User: My target is a His/Gly/Thr/Pro-type tRNA ligase C-terminal domain-containing protein from Paenibacillus.

Target sequence: MESIMEMLRERELSLPVAQAAVVPIGEEGKSGALKAAAALRRAGIRTSLETGSRRLKKTLAAASAKGIRYVVLVGSDEAASGVVRLKDMRESKESLLSMQEAAAMIQDQPY

Starting 78-residue minibinder: MSLREEMAALFHRFLSLVFRYRRQGGPRSEYEAALEKNFKMYSDLRKAKTASPREIRRAIRIFRRAIREIERRIRALQ

Folding the sequences together gives this model.
Amino acid sequence: MESIMEMLRERELSLPVAQAAVVPIGEEGKSGALKAAAALRRAGIRTSLETGSRRLKKTLAAASAKGIRYVVLVGSDEAASGVVRLKDMRESKESLLSMQEAAAMIQDQPY
Amino acid sequence: MSLREEMAALFHRFLSLVFRYRRQGGPRSEYEAALEKNFKMYSDLRKAKTASPREIRRAIRIFRRAIREIERRIRALQ
């Protein structure tokens, strides 16, 4: 009984805090990143929003260390066209998607 | 409708068709380069307030060609 409860707790603790991390690119991307994070959360996706000034490479490394599979990148050009860049950290693949496509892709393969 | 409004409408139509092609299982290799090139072209011209009408008309022609090509690829999936 006790060891079963420990295994369940350890499985729970191994799950990532978030399925997606939203990262603004430049000051101009912050509003769009906030909107993207809100949209992902409304879709039921556990989402963190990067608010710090860390360089992108360090932000990606931190997301990877936390086991976060997806990074959603939003700069001024993406926001203006109503799209995001979705980086799949497991497959090392980046795609230009609508917010709806990004949400659907994350929901389809959440981990 | 102004030239810039026409350019924007055509770019967004192209974008919608690419998303449709992707949803229908269209291979990434068939659209990715065109998507990235046209996204950059549109983004640069949108921000370039002094771009000449000639430059805007060229982008319109490129986006119309891209629309025809992606429409052809969508039909090929059916």

How does the binder sit?

Model: Its first two helices cover a patch of target strands, loops and helices. Binder Leu15, Phe19, Leu35 and Phe39 meet a nonpolar surface formed by target Val83, Leu96 and Leu97. Salt bridges join binder Arg22 to target Glu101, binder Glu36 to target Arg85, and binder Arg46 and Lys47 to target Asp77. All structures and binding outcomes here are computed, with no measurements behind them.

User: Taking this binder as the template, what does p.Ala34Ile/p.Met41Arg do?

Model: Neither helix 2 residue has a steady target contact. Predicted affinity increases, and this variant becomes the template. The new side chains make no lasting contact either, but binder Arg28 no longer lies against target Lys93. That may ease charge repulsion, though neither replacement can be credited alone.

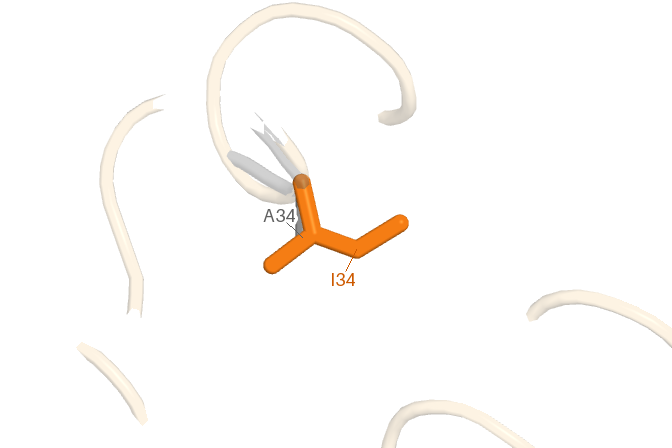
Binder p.Ala34Ile, old side chain gray and new orange, with no target residue (blue in close-ups) near enough to draw. In every panel, a dashed line is a polar contact in that particular model; the text counts only contacts that most of the models share.

User: What about p.His12Gln/p.Gln24Leu/p.Ser43Gly?

Model: In the template, His12 rests against target Ser81 and Ser43 against target Asp77, while Gln24 has no steady partner. Predicted binding is greatly reduced. No reliable pose emerges; glycine may destabilize helix 2, but its effect is not isolated.

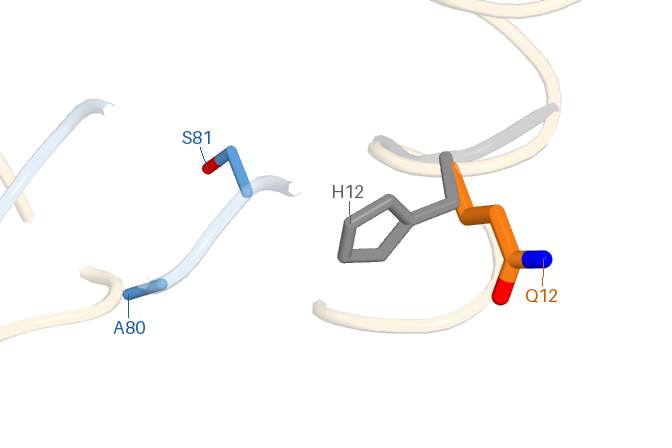
Binder p.His12Gln overlaid on the template pose, beside target Ala80 and Ser81.

User: And p.Leu35Ala/p.Lys47Thr?

Model: Leu35 touches target Leu96, and Lys47 pairs with target Asp77. The variant is predicted to bind far more weakly. Its placement is uncertain, but the shorter side chains plausibly sacrifice both nonpolar contact and a salt bridge.

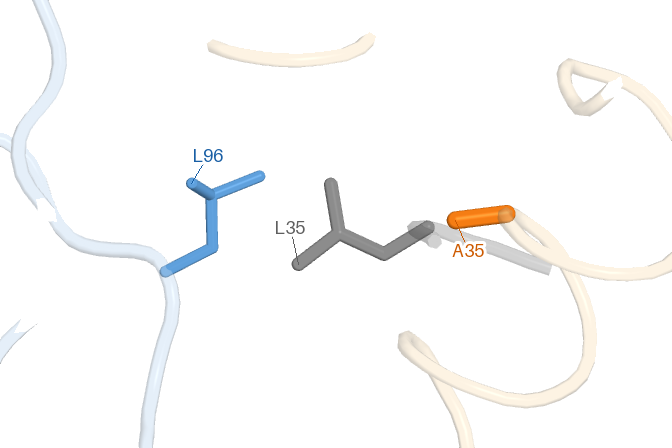
Binder p.Leu35Ala overlaid on the template pose, beside target Leu96.

User: How does p.Phe19Ala/p.Pro27Ser fare?

Model: Phe19, in helix 1, nestles against target Val83, Leu97, Ser98 and Glu101; the binder's loop residue Pro27 has no steady contact. Predicted affinity decreases sharply, with no dependable pose. Alanine probably leaves the ring's space unfilled, though losing proline could also loosen the loop.

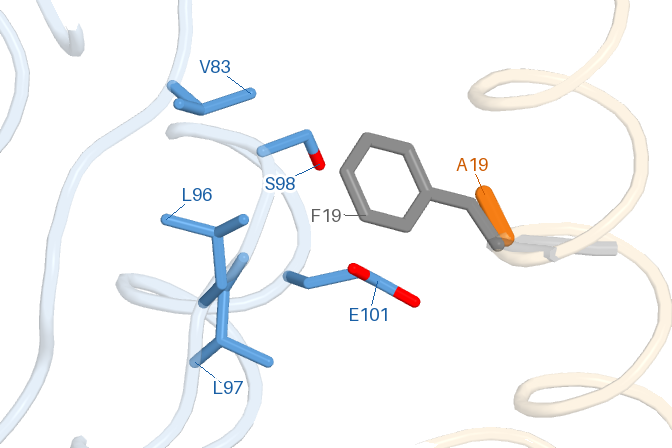
Binder p.Phe19Ala overlaid on the template pose, near target Val83, Leu97 and Glu101.

User: What happens with p.Phe19Asn/p.Arg46Trp?

Model: Besides that same ring, this replaces Arg46, which pairs with target Asp77 and touches target Ala80. Much weaker binding is predicted, without a trustworthy placement. Polar asparagine likely suits the greasy patch poorly, and tryptophan cannot form a salt bridge.

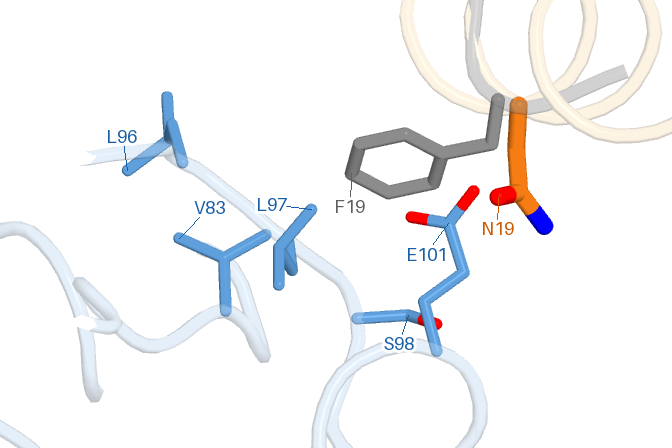
Binder p.Phe19Asn overlaid on the template pose, near target Val83, Leu97 and Ser98.

User: And p.Leu15Ile/p.Lys47Leu?

Model: Leu15 leans on target Val83, while Lys47 offsets the charge of target Asp77. Predicted binding is severely reduced, and the pose is unresolved. Losing the charge may matter, as may isoleucine's branching close to the helix backbone.

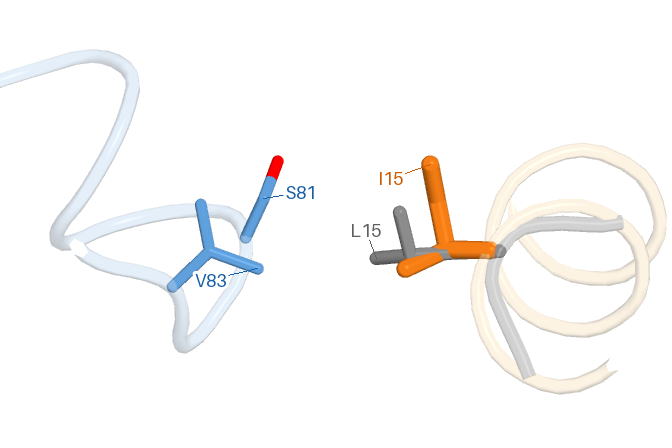
Binder p.Leu15Ile overlaid on the template pose, beside target Ser81 and Val83.

User: What of p.Arg22Lys/p.Tyr42Arg?

Model: Beyond its salt bridge, Arg22 hydrogen-bonds to the target's Leu96 backbone and lies along target Leu97. Tyr42 grazes target Ser81. Predicted affinity decreases steeply, leaving no credible pose. Lysine keeps the charge but may lack arginine's reach and hydrogen-bonding geometry; the new Arg42 could also contribute.

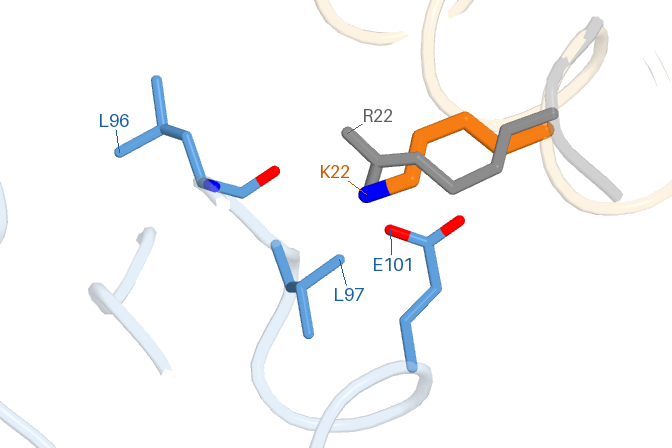
Binder p.Arg22Lys overlaid on the template pose, beside target Leu96, Leu97 and Glu101.

User: How about p.Leu15Ile/p.Arg22Met/p.Arg46Glu?

Model: Leu15 meets target Val83, and the arginines pair with target Glu101 and Asp77. This variant is predicted to bind much more weakly. It sits differently: Ile15 meets target Lys30, Ser31 and Leu34, Met22 meets target Leu8 and Thr51, and Glu46 has no steady partner. Removing one positive charge and reversing another probably disfavors the original, acidic site.

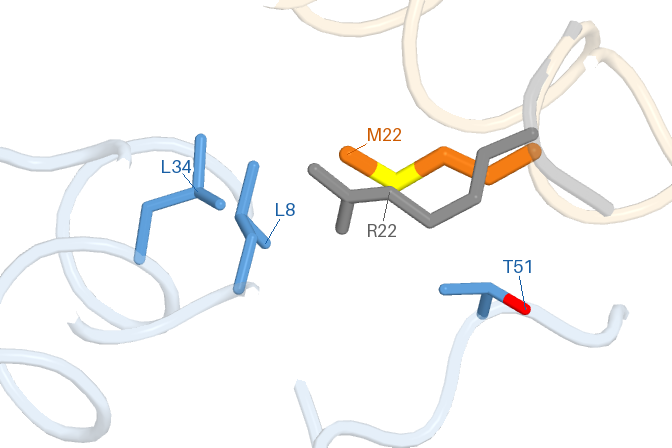
Binder p.Arg22Met with the template overlaid on the variant's pose, near target Leu8, Leu34 and Thr51.

User: And p.Phe11Leu/p.Arg22His/p.Leu35Phe?

Model: Phe11 brushes target Ser81, Arg22 links target Leu96 and Glu101, and Leu35 also contacts target Leu96. Predicted binding is greatly reduced, with no reliable arrangement. Histidine, shorter and mostly neutral, is unlikely to preserve arginine's links, and Phe35 may crowd its neighbors.

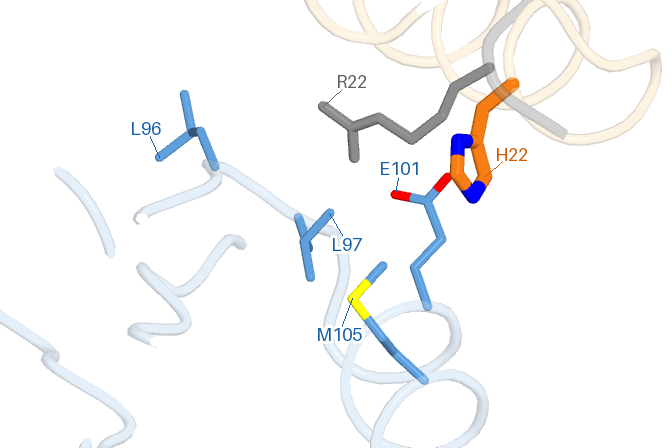
Binder p.Arg22His overlaid on the template pose, near target Leu96, Leu97 and Glu101.

User: What does p.Phe19Trp/p.Leu35Ile do?

Model: Phe19 covers target Val83 and Leu97, and Leu35 covers target Leu96. A large decrease in affinity is predicted, and the binder cannot be placed with confidence. Both replacements remain hydrophobic, suggesting that shape matters at one or both positions.

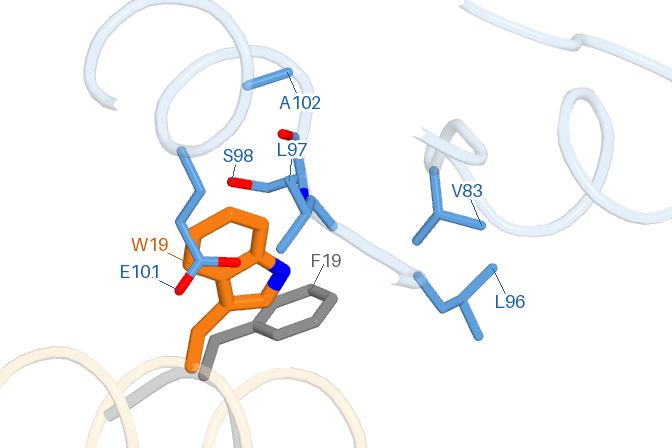
Binder p.Phe19Trp overlaid on the template pose, near target Val83, Leu97 and Glu101.

User: And p.Phe11Tyr/p.Arg28Glu?

Model: Phe11 skims target Ser81, while Arg28 hydrogen-bonds to target Ser95 and the target's Glu94 backbone. Predicted affinity decreases sharply. Tyr11 still only skims, and Glu28 trades those bonds for a salt bridge with target Lys93. Binder Leu15 gains contact with target Ser81, but binder Phe39 loses target Val83. The new charge pair apparently cannot make up for the losses.

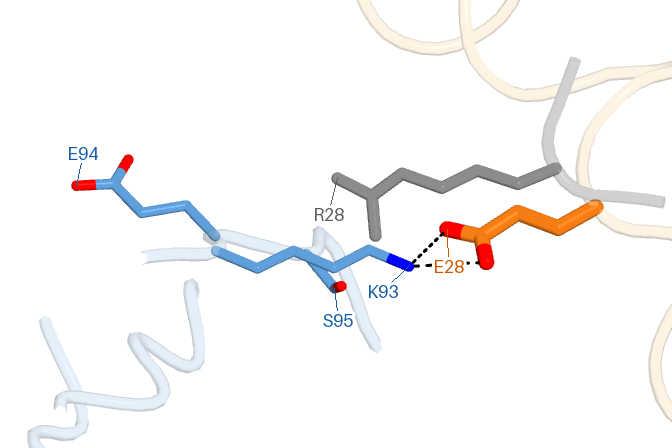
Binder p.Arg28Glu beside target Lys93, Glu94 and Ser95.

User: What about p.His12Gln/p.Arg73Lys?

Model: His12 touches target Ser81; Arg73, in helix 3, has no steady contact. Far weaker binding is predicted. Gln12 adds a hydrogen bond to the target's Ser81 backbone, and binder Ser43 adds one to target Asp77, while Lys73 stays unengaged. However, binder Arg46 loses target Asp77 and Ala80, and binder Arg28 loses its bond to target Glu94 and nears the positive target Lys93. These indirect losses may be responsible.

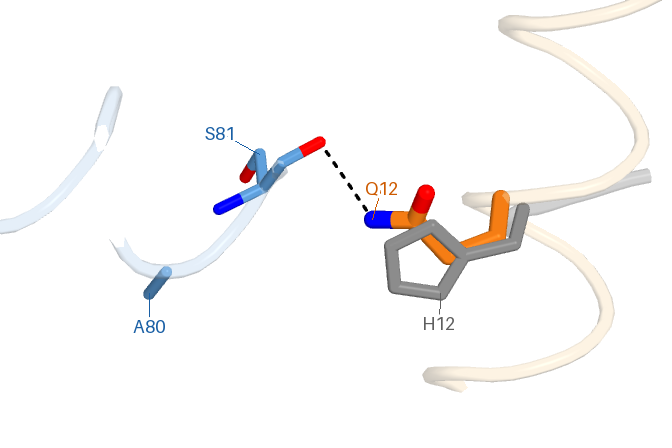
Binder p.His12Gln beside target Ala80 and Ser81.

User: How does p.Leu15Phe/p.Phe39Leu/p.Arg46Lys fare?

Model: Leu15 contacts target Val83, Phe39 spans target Asp77, Glu78, Val83 and Leu96, and Arg46 pairs with target Asp77. Predicted binding is heavily reduced, with no convincing pose. Exchanging the leucine and phenylalanine may spoil the fit, and lysine may not stand in for arginine.

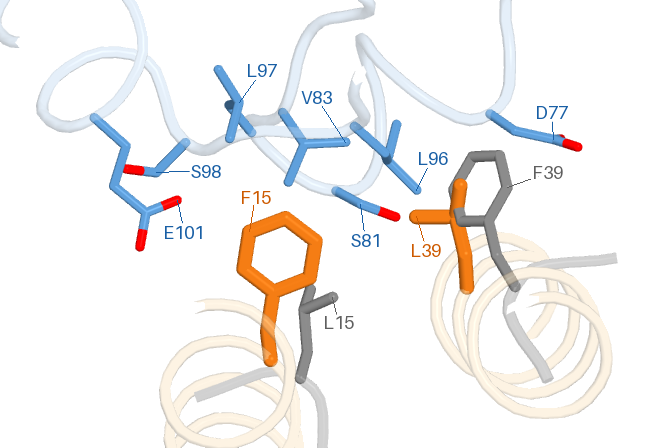
Binder p.Phe39Leu/p.Leu15Phe near target Asp77, Ser81, Val83 and Leu96.

User: And p.Arg28Glu/p.Leu35Tyr/p.Glu36Gln?

Model: All face target strands: Arg28 bonds to target Glu94 and Ser95, Leu35 meets target Leu96, and Glu36 pairs with target Arg85. Predicted affinity decreases greatly. The pose is uncertain, but altered charges and a bulkier, more polar residue at 35 could each disturb this edge.

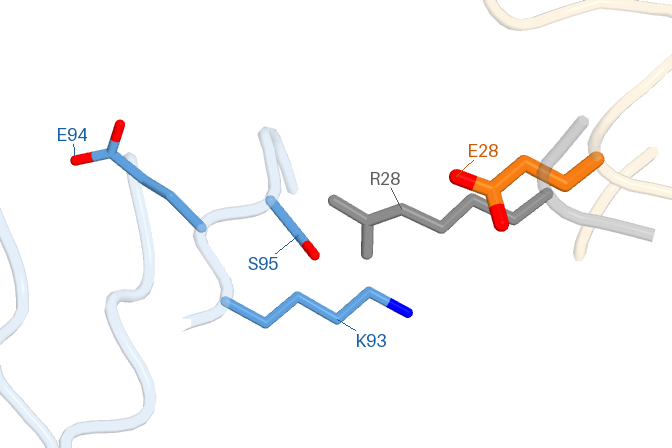
Binder p.Arg28Glu with target Lys93, Glu94 and Ser95.

User: What happens with p.His12Tyr/p.Arg46His?

Model: His12 lies against target Ser81, and Arg46 reaches target Asp77 and Ala80. The variant is predicted to bind far more weakly and has no dependable placement. Histidine probably forfeits the salt bridge, while tyrosine may be too large.

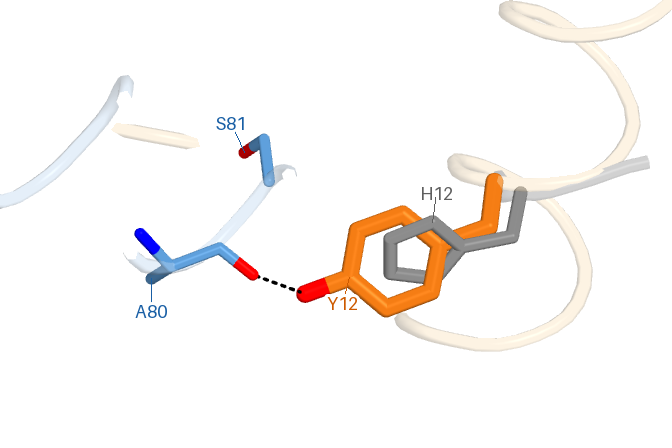
Binder p.His12Tyr beside target Ala80 and Ser81.

User: What of p.Leu35Phe/p.Lys47Thr?

Model: The old residues contact target Leu96 and Asp77, respectively. Predicted binding is strongly reduced, with the pose unresolved. Crowding or a missing salt bridge could explain it, though neither replacement appears alone.

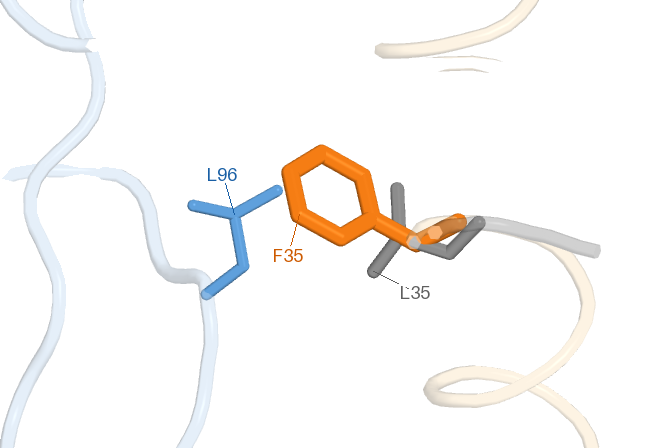
Binder p.Leu35Phe overlaid on the template pose, beside target Leu96.

User: And p.His12Gln/p.Ala48Ser/p.Ile56Leu?

Model: His12 rests on target Ser81; Ala48, in a loop, and Ile56, in helix 3, lack steady contacts. This variant is predicted to bind more tightly and becomes the template. Gln12 hydrogen-bonds to the target's Ser81 backbone, while Ser48 and Leu56 remain unengaged. The bond may help, but Gln12 also occurs in two variants with much lower predicted affinity. Unlike in p.His12Gln/p.Arg73Lys, binder Arg28 and Arg46 keep their partners here; the contacts do not explain why.

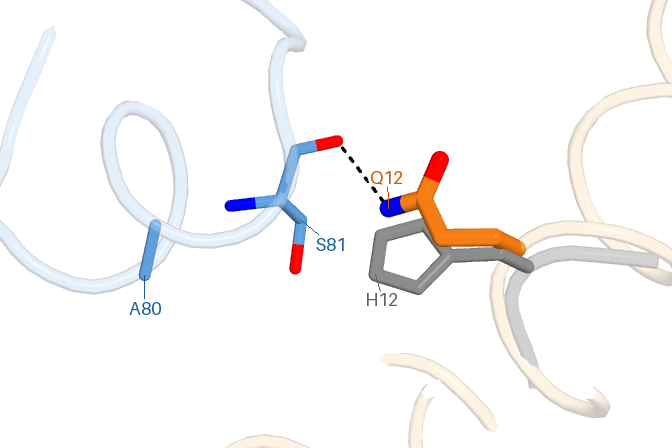
Binder p.His12Gln with target Ala80 and Ser81.

User: Which design comes out best overall?

Model: The one carrying p.His12Gln/p.Ala34Ile/p.Met41Arg/p.Ala48Ser/p.Ile56Leu. Its predicted binding is improved over the start, and its interface is modelled with confidence.

Final sequence: MSLREEMAALFQRFLSLVFRYRRQGGPRSEYEAILEKNFKRYSDLRKSKTASPRELRRAIRIFRRAIREIERRIRALQ

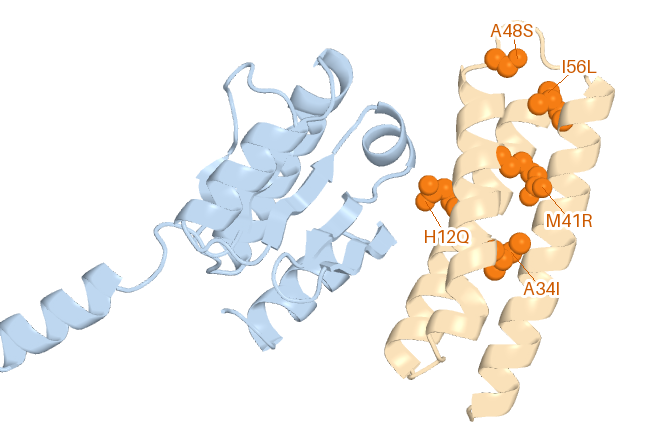
The final complex, target pale blue and binder pale orange, with side chains that differ from the start as orange spheres.

User: What does this target want from a binder?

Model: The predictions favor a closely fitted nonpolar center, with binder Phe19, Leu35 and Phe39 over target Val83, Leu96 and Leu97. Around it, they favor arginine at 22 for target Glu101 and the Leu96 backbone, arginine at 28 for target Glu94 and Ser95, glutamate at 36 for target Arg85, and binder Ser43, Arg46 and Lys47 around target Asp77. Glutamine at 12 can bond to target Ser81, with outcomes that depend on the accompanying replacements.

They disfavor reshaping the central side chains or binder Leu15, and removing or reversing the surrounding charges. Because every variant combines replacements, these preferences at individual positions remain inferences.